User: The target is a bacterial acyl-carrier protein. Where does this 94-residue minibinder sit on it?

Target: MADAALKDQLKAIISKATGGAVSVAAIGDDVALMDLGVDSMAALEVVMELEMQFGVSITDMEAGKEAFTSINSLANFVEANRS

Starting binder: SDEAKRVRRLVRTVKEYFRRRKGRPTSIIARKLKFIISFILSLFLENAGKNGDKDSKDVKELKLIKDILEDAIDEFANGSDDEEEEEEEEEEKQ

Backbone model:
């Protein structure tokens, strides 16, 4: 179960990674990240921020793809993989 | 421009990522970054594979990312004191 504080952190990471093109308020929990305008540069920044802020690394291709579906997916991934 | 700002921001994030891993073997970090590049490739090329124009744009961005990461790895691996810091502002007028 991912709580609201984690989702808010992830939304901030996404918004910052897009250069502020997507505001935190505009990020719905179930909205596909790719539909929000997350591109290759933003995705790289998010991956690095997950590691820097949560110590969570993507080590499985399919699990990572699933995690990058939405804020809910990312939050579940981080919660499941936090030490 | 907005794209230039995003690139500078990405470069700053990459440098911070390496900074936090100072002291770790460069080969381990490089291997992890290669996996990350492959992961991002799979996210974007798989989704864009039905149309050529999107593939071309995503390919250009991925090449830029690769170049940024390779440059950062080289700087991290070389860890040289020969780097000059020219950011110090000279208040003297000439």
């Amino acid at each position: 179960m991912a709580d609201a504080a984690l989702k808010d952190q992830l939304k901030a990471i996404i918004s910052k990674a897009t250069g502020g093109a997507v505001s935190v308020a505009a990020i719905g929990d179930d909205v596909a990240l790719m539909d929000l305008g997350v591109d290759s540069m933003a995705a790289l920044e998010v991956v690095m921020e997950l590691e820097m802020q949560f110590g969570v690394s993507i080590t499985d291709m399919e699990a990572g793809k699933e995690a990058f579906t939405s804020i809910n997916s990312l939050a579940n991934f981080v919660e499941a993989n936090r030490s | 421009s907005d794209e230039a700002k995003r690139v500078r921001r990405l470069v700053r994030t990459v440098k911070e990522y390496f900074r936090r891993r100072k002291g770790r073997p460069t080969s381990i970090i490089a291997r992890k970054l290669k996996f990350i590049i492959s992961f991002i490739l799979s996210l974007f090329l798989e989704n864009a594979g039905k149309n050529g124009d999107k593939d071309s744009k995503d390919v250009k961005e991925l090449k830029l990312i690769k170049d940024i990461l390779e440059d950062a790895i080289d700087e991290f691996a070389n860890g040289s004191d020969d780097e000059e810091e020219e950011e110090e502002e000279e208040e003297e007028k000439q």

Model: It covers a mostly helical site, where the target's nonpolar Met41, Leu44, Val47 and Met48 lie among charged residues such as Asp39, Glu45 and Glu51. Every structure and binding outcome here is computed, not measured. Each mutant is built on and compared with the best design so far, called the reference.

User: Would you expect I68A to destabilise the complex?

Model: Yes, it is likely destabilised. Neither Ile68 nor alanine, in binder helix 3, keeps contact with the target, so direct contacts don't explain this. The larger side chain may support the binder's fold.

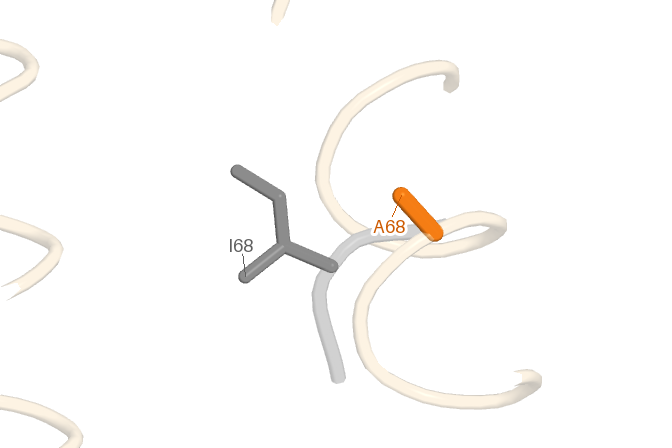
I68A, with the old binder overlaid on the new pose: old side chain gray, new one orange, and no target residue (otherwise blue) near enough to draw. Only one of the repeated predictions is pictured each time, with dashes for its possible hydrogen bonds; some don't hold up in repeat predictions, and the text doesn't count them.

User: Characterise the effect of T13Q on binding.

Model: Unfavourable: predicted binding suffers. In binder helix 1, Thr13 hydrogen-bonds to target Glu45 and rests against it and Met48. Glutamine makes no lasting contact here, suggesting that the longer side chain fails to settle in this setting.

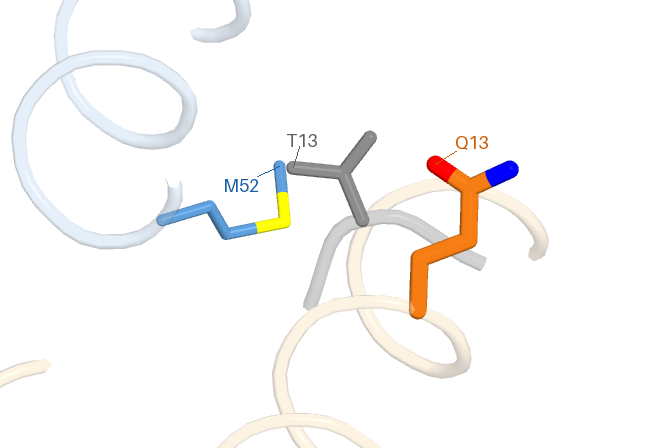
T13Q near target Met52, with the old binder overlaid on the new pose.

User: Is the K66A mutant predicted to bind more strongly?

Model: No, it appears comparable and is not kept. Neither lysine nor alanine engages the target from this spot on binder helix 3.

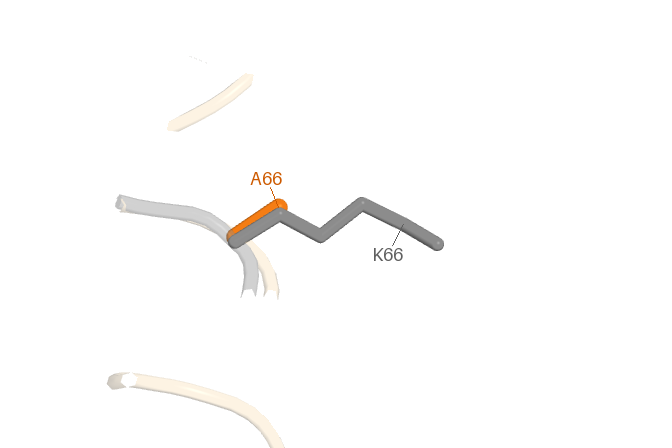
K66A, with no target residue near enough to draw.

User: Would you expect R6V to destabilise the complex?

Model: Yes, it likely does. Arg6, in binder helix 1, forms a salt bridge with target Asp39 and lies against Met41; valine does neither. Binder Arg9 also loses its packing and backbone hydrogen bond with target Lys16. Which loss matters is uncertain.

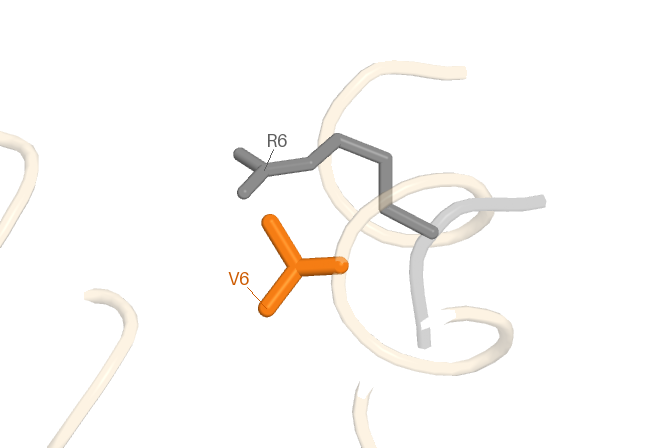
R6V, with the old binder overlaid on the new pose and no target residue in drawing range.

User: Characterise the combined effect of V14K, F35L, E46G and L69Y.

Model: Unfavourable: modelled binding weakens. In binder helix 2, Phe35 covers the target stretch from Ile58 to Met61, whereas leucine only brushes Ile58. Glycine removes binder Glu46's salt bridge with target Lys65 and tends to loosen helices. Binder Lys14 scarcely reaches target Met48, where valine rested, while Tyr69 keeps target Leu44 and adds Met48. No single mutation can be blamed.

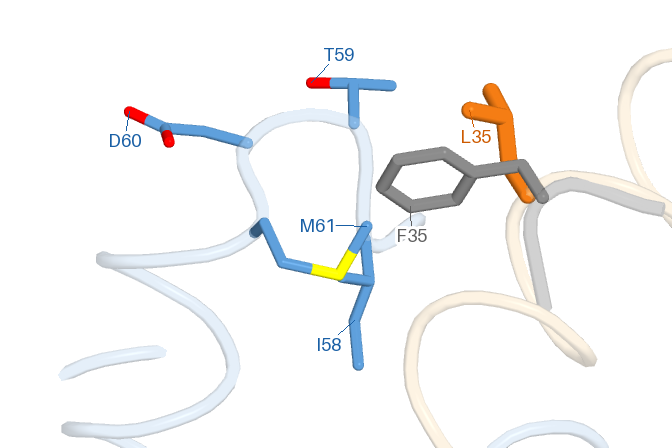
F35L beside target Ile58, Thr59, Asp60 and Met61.

User: Is the R6N mutant predicted to bind more strongly?

Model: No, it appears comparable. Asparagine only grazes target Gly19, so arginine's contacts with target Asp39 and Met41 seem dispensable. Unlike valine, it leaves binder Arg9 hydrogen-bonded to target Lys16, which may explain the difference. The reference stands.

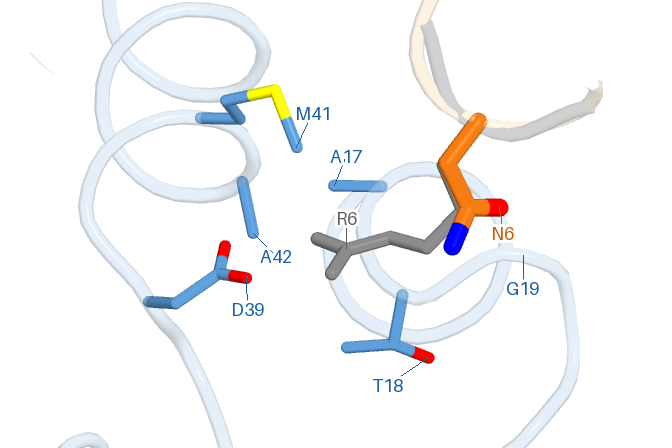
R6N with nearby target residues, including Gly19, Asp39 and Met41.

User: Would you expect Y17M, F35D, F44M and I65F together to destabilise the complex?

Model: Yes, the predicted loss is large. Binder Met17 keeps tyrosine's packing but lacks the hydroxyl that bonded to target Glu51. Of phenylalanine's former target partners, binder Asp35 retains only Thr59, and Met44 only Ser40. Binder Phe65 meets target Met41 but gives up Ser40 and Leu44. Thinner packing in several places probably adds up.

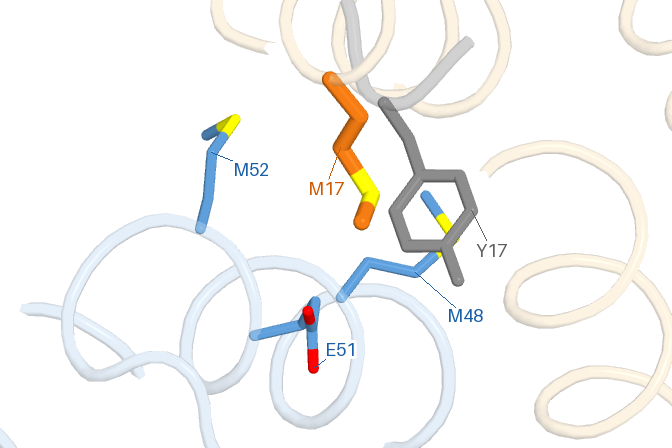
Y17M beside target Met48, Glu51 and Met52.

User: Characterise the effect of F44I.

Model: Neutral: predicted binding is about the same, and the mutation is not kept. Phe44, in binder helix 2, spans target Met34, Val38, Asp39, Ser40 and Ala43, while isoleucine reaches only Ser40. Binder Asn47 now settles against target Met34, which may compensate. The ring itself seems optional.

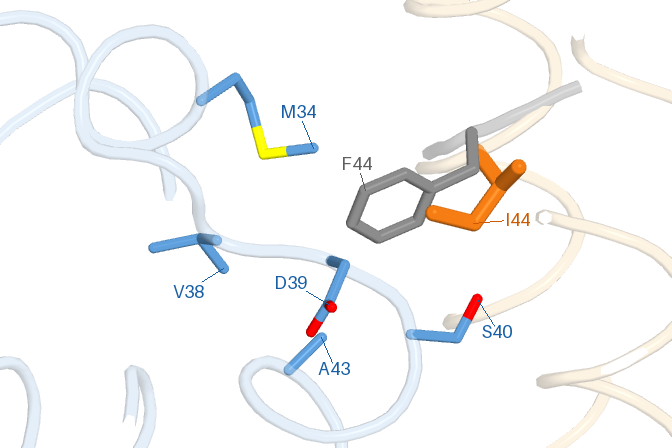
F44I among target Met34, Val38, Asp39, Ser40 and Ala43.

User: Is the mutant with K32R, I40K, L43P and E46R predicted to bind more strongly?

Model: No, it is predicted to bind far more weakly. It has no reliable placement on the target, so only the old contacts offer clues. Binder Ile40 sits on target Ser40, Ala43 and Leu44, where burying a lysine would be costly. Binder Leu43 meets target Met34, Lys65 and Phe68, and proline there could break helix 2. Binder Arg46 might repel glutamate's former partner, target Lys65, while Arg32 preserves the charge facing target Glu51.

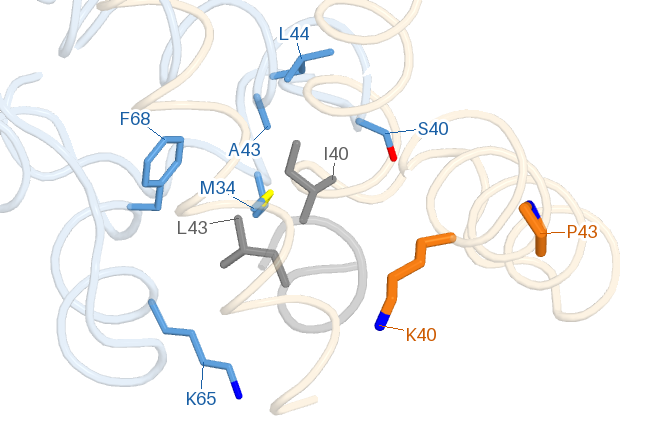
I40K and L43P overlaid on the earlier pose, with target Met34, Ser40, Ala43, Leu44, Lys65 and Phe68.

User: Would you expect K5R, T13Q, R21H and N47Y together to destabilise the complex?

Model: No, it is likely stabilised, and this mutant becomes the reference. In binder helix 2, Asn47 only skims target Met34; tyrosine lies against it and hydrogen-bonds to its backbone and to Asp35. A ring with a polar tip suits such a mixed surface. Binder Gln13 now rests on target Glu45 and Met48, His21 gives up arginine's salt bridge with target Glu51, and position 5 stays off the interface. Tyrosine is a plausible contributor, but is not tested separately. T13Q alone was unfavourable, so either its setting matters or the other mutations outweigh it.

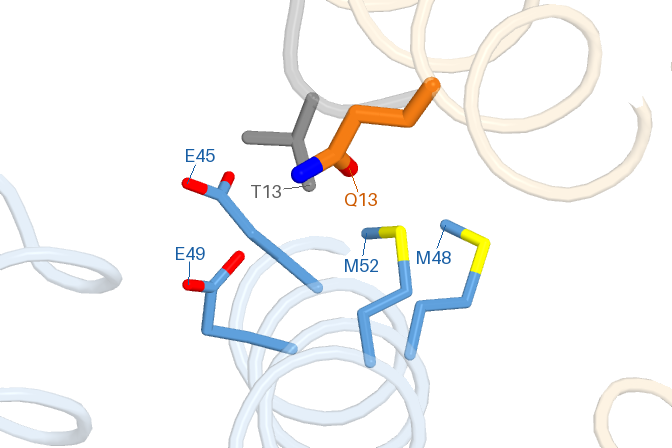
T13Q beside target Glu45, Met48, Glu49 and Met52.

User: Characterise the combined effect of L10V, Q13K, K32L and L43Q.

Model: Strongly unfavourable: predicted binding falls sharply, with no dependable bound structure. Valine shortens binder Leu10, which reached target Met41 and Leu44. Binder Leu32 cannot reproduce lysine's salt bridge with target Glu51 or hydrogen bond to Ser57. Binder Gln43 brings a polar group to target Met34 and Phe68, and Lys13 a charge near target Glu45 and Met48. Their separate effects are unresolved.

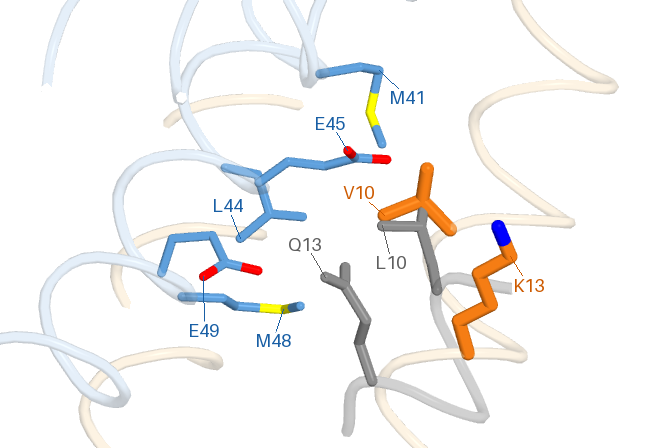
L10V and Q13K with target Met41, Leu44, Glu45, Met48 and Glu49.

User: Is the I65E mutant predicted to bind more strongly?

Model: No, modelled binding is weaker. Ile65, in binder helix 3, leans on target Met41, whereas glutamate holds no contact. Binder Leu10 also parts from target Leu44. A carboxylate probably suits this nonpolar patch poorly.

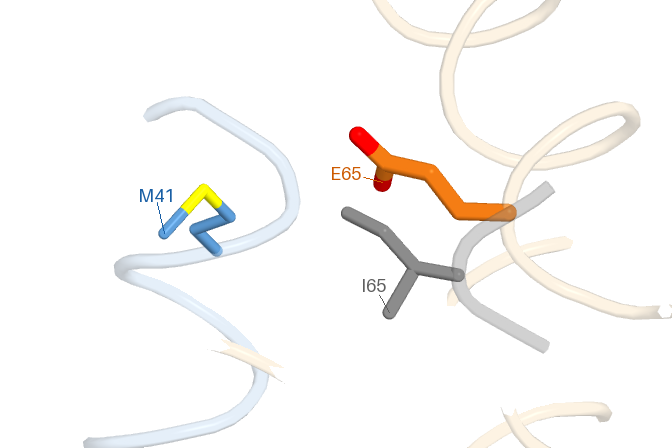
I65E beside target Met41.

User: Would you expect L43F to destabilise the complex?

Model: No, stability likely stays the same, and so does the reference. Phenylalanine meets target Met34, Lys65 and Phe68 just as leucine does, although binder Tyr47 loses its bond to the Met34 backbone. There seems to be room for a larger nonpolar group, but no reward.

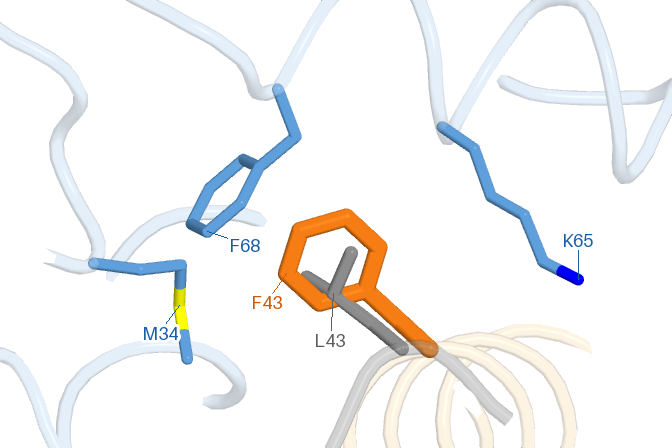
L43F beside target Met34, Lys65 and Phe68.

User: Characterise the combined effect of L43M, D58I, L62R and E91L.

Model: Neutral: computed binding is essentially unaltered, and none is carried forward. Binder Met43 keeps leucine's partners, again suggesting tolerance for nonpolar replacements. In binder helix 3, position 58 loses touch with target Asp39, and position 62 with Ser40. Position 91, in helix 4, has no lasting contact either way. Binder Arg9 regains packing against target Lys16 and Glu45, so gains and losses may cancel.

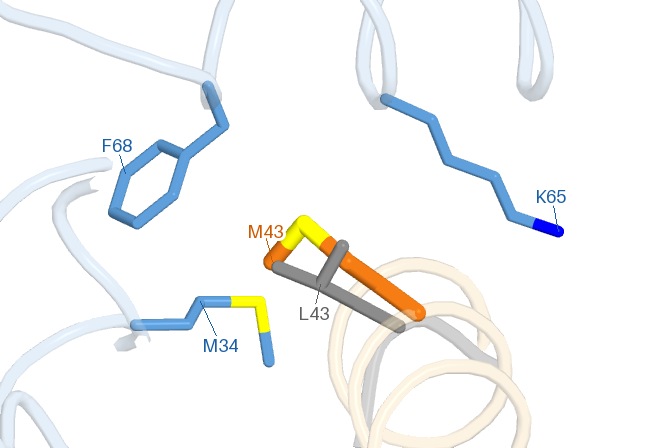
L43M beside target Met34, Lys65 and Phe68.

User: Is the D55R mutant predicted to bind more strongly?

Model: Yes, predicted binding is stronger, and it becomes the reference. Asp55, in binder helix 3, has no stable target partner, while arginine hydrogen-bonds to the backbone of target Met34 and Val38. Arginine is long and can donate hydrogen bonds to carbonyls, which probably explains the gain. Reversing the charge may also help near target Asp35 and Asp39.

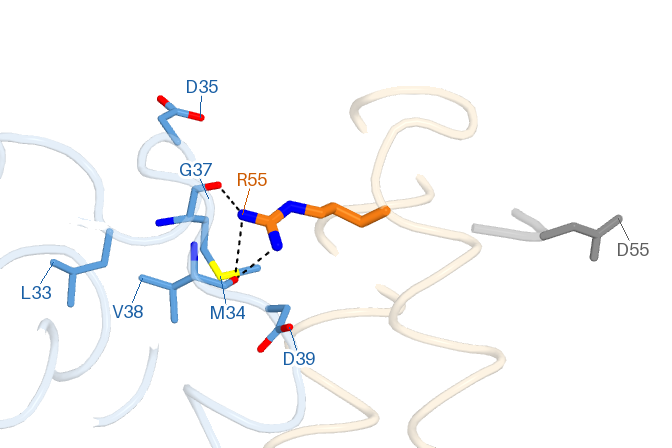
D55R near target Met34, Asp35, Val38 and Asp39, with the old binder overlaid on the new pose.

User: Would you expect Q13K to destabilise the complex?

Model: No, stability likely stays the same, and glutamine is retained. In this reference, binder Gln13 hydrogen-bonds to target Glu49 and the Glu45 backbone. Lysine exchanges those bonds for a salt bridge with Glu49, and both side chains lie along target Glu45, Met48 and Met52. It looks like an even trade.

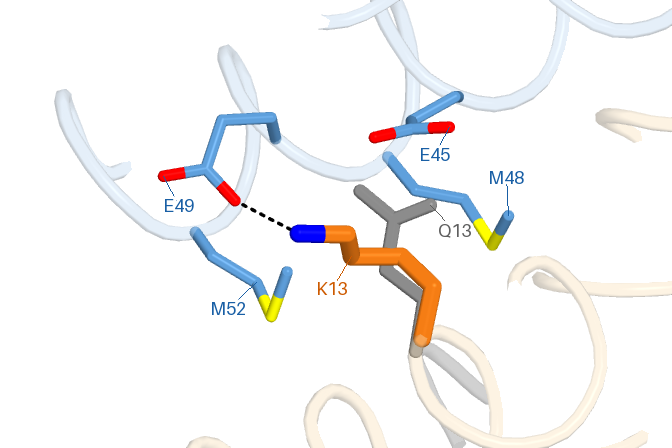
Q13K beside target Glu45, Met48, Glu49 and Met52.

User: Characterise the combined effect of I40T, S42R, Y47F and E61V.

Model: Strongly unfavourable: predicted binding is far weaker. Binder Thr40 keeps target Leu44 but exchanges Ser40 and Ala43 for Val47. Binder Arg42 loses serine's hydrogen bond to target Lys65. Lacking a hydroxyl, binder Phe47 cannot bond to target Asp35, and moves from Met34 to Lys65 and Phe68. Binder position 61 only grazes target Met41 either way. The pattern suggests that helix 2 shifts, though no one mutation is shown to cause it.

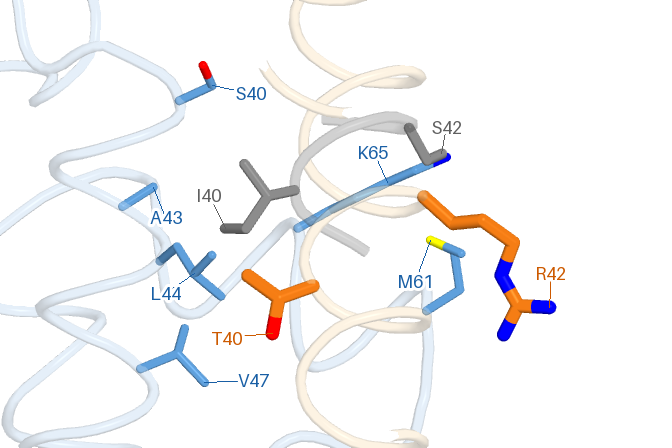
I40T and S42R with target Ser40, Ala43, Leu44, Val47, Met61 and Lys65.

User: Which design is best overall?

Model: The reference carrying K5R, T13Q, R21H, N47Y and D55R, which is predicted to bind far better than the start, with a confidently modelled interface.

Final binder: SDEARRVRRLVRQVKEYFRRHKGRPTSIIARKLKFIISFILSLFLEYAGKNGDKRSKDVKELKLIKDILEDAIDEFANGSDDEEEEEEEEEEKQ

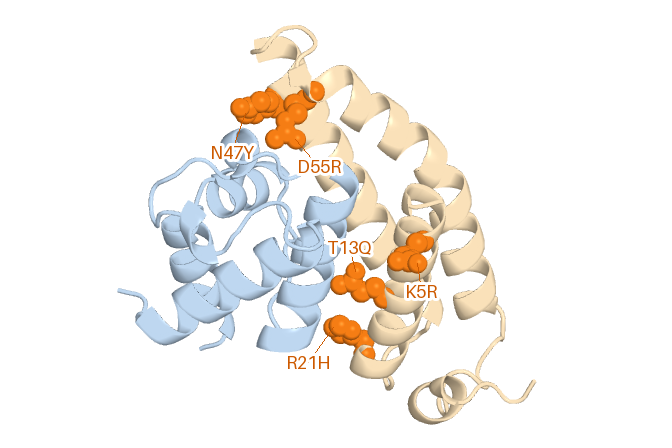
The final complex, with the target pale blue, the binder pale orange and side chains that differ from the start as orange spheres.

User: What does this target want from a binder?

Model: The predictions favour a nonpolar centre, with binder Leu10, Ile36, Ile40 and Ile65 over the target helix bearing Met41, Leu44 and Met48, and binder Phe35 and Phe39 against target Ile58 and Met61. Binder position 43 accepts leucine, phenylalanine or methionine, and position 44 phenylalanine or isoleucine.

Around that centre, they favour long hydrogen-bond donors facing the target's acids and backbone: binder Arg55 by target Met34 and Val38, Tyr47 by Asp35, Tyr17 and Lys32 by Glu51, and glutamine or lysine at 13 by Glu49. Of these, only Arg55 has a gain shown in isolation. Binder Ser42 and Glu46 complement target Lys65.

They disfavour glutamate at binder position 65, valine at 6 and alanine at 68, even though 68 makes no steady contact. Charged or polar residues at 35, 40 and 43, and proline or glycine in helix 2, also look best avoided, though that evidence comes only from combined mutations.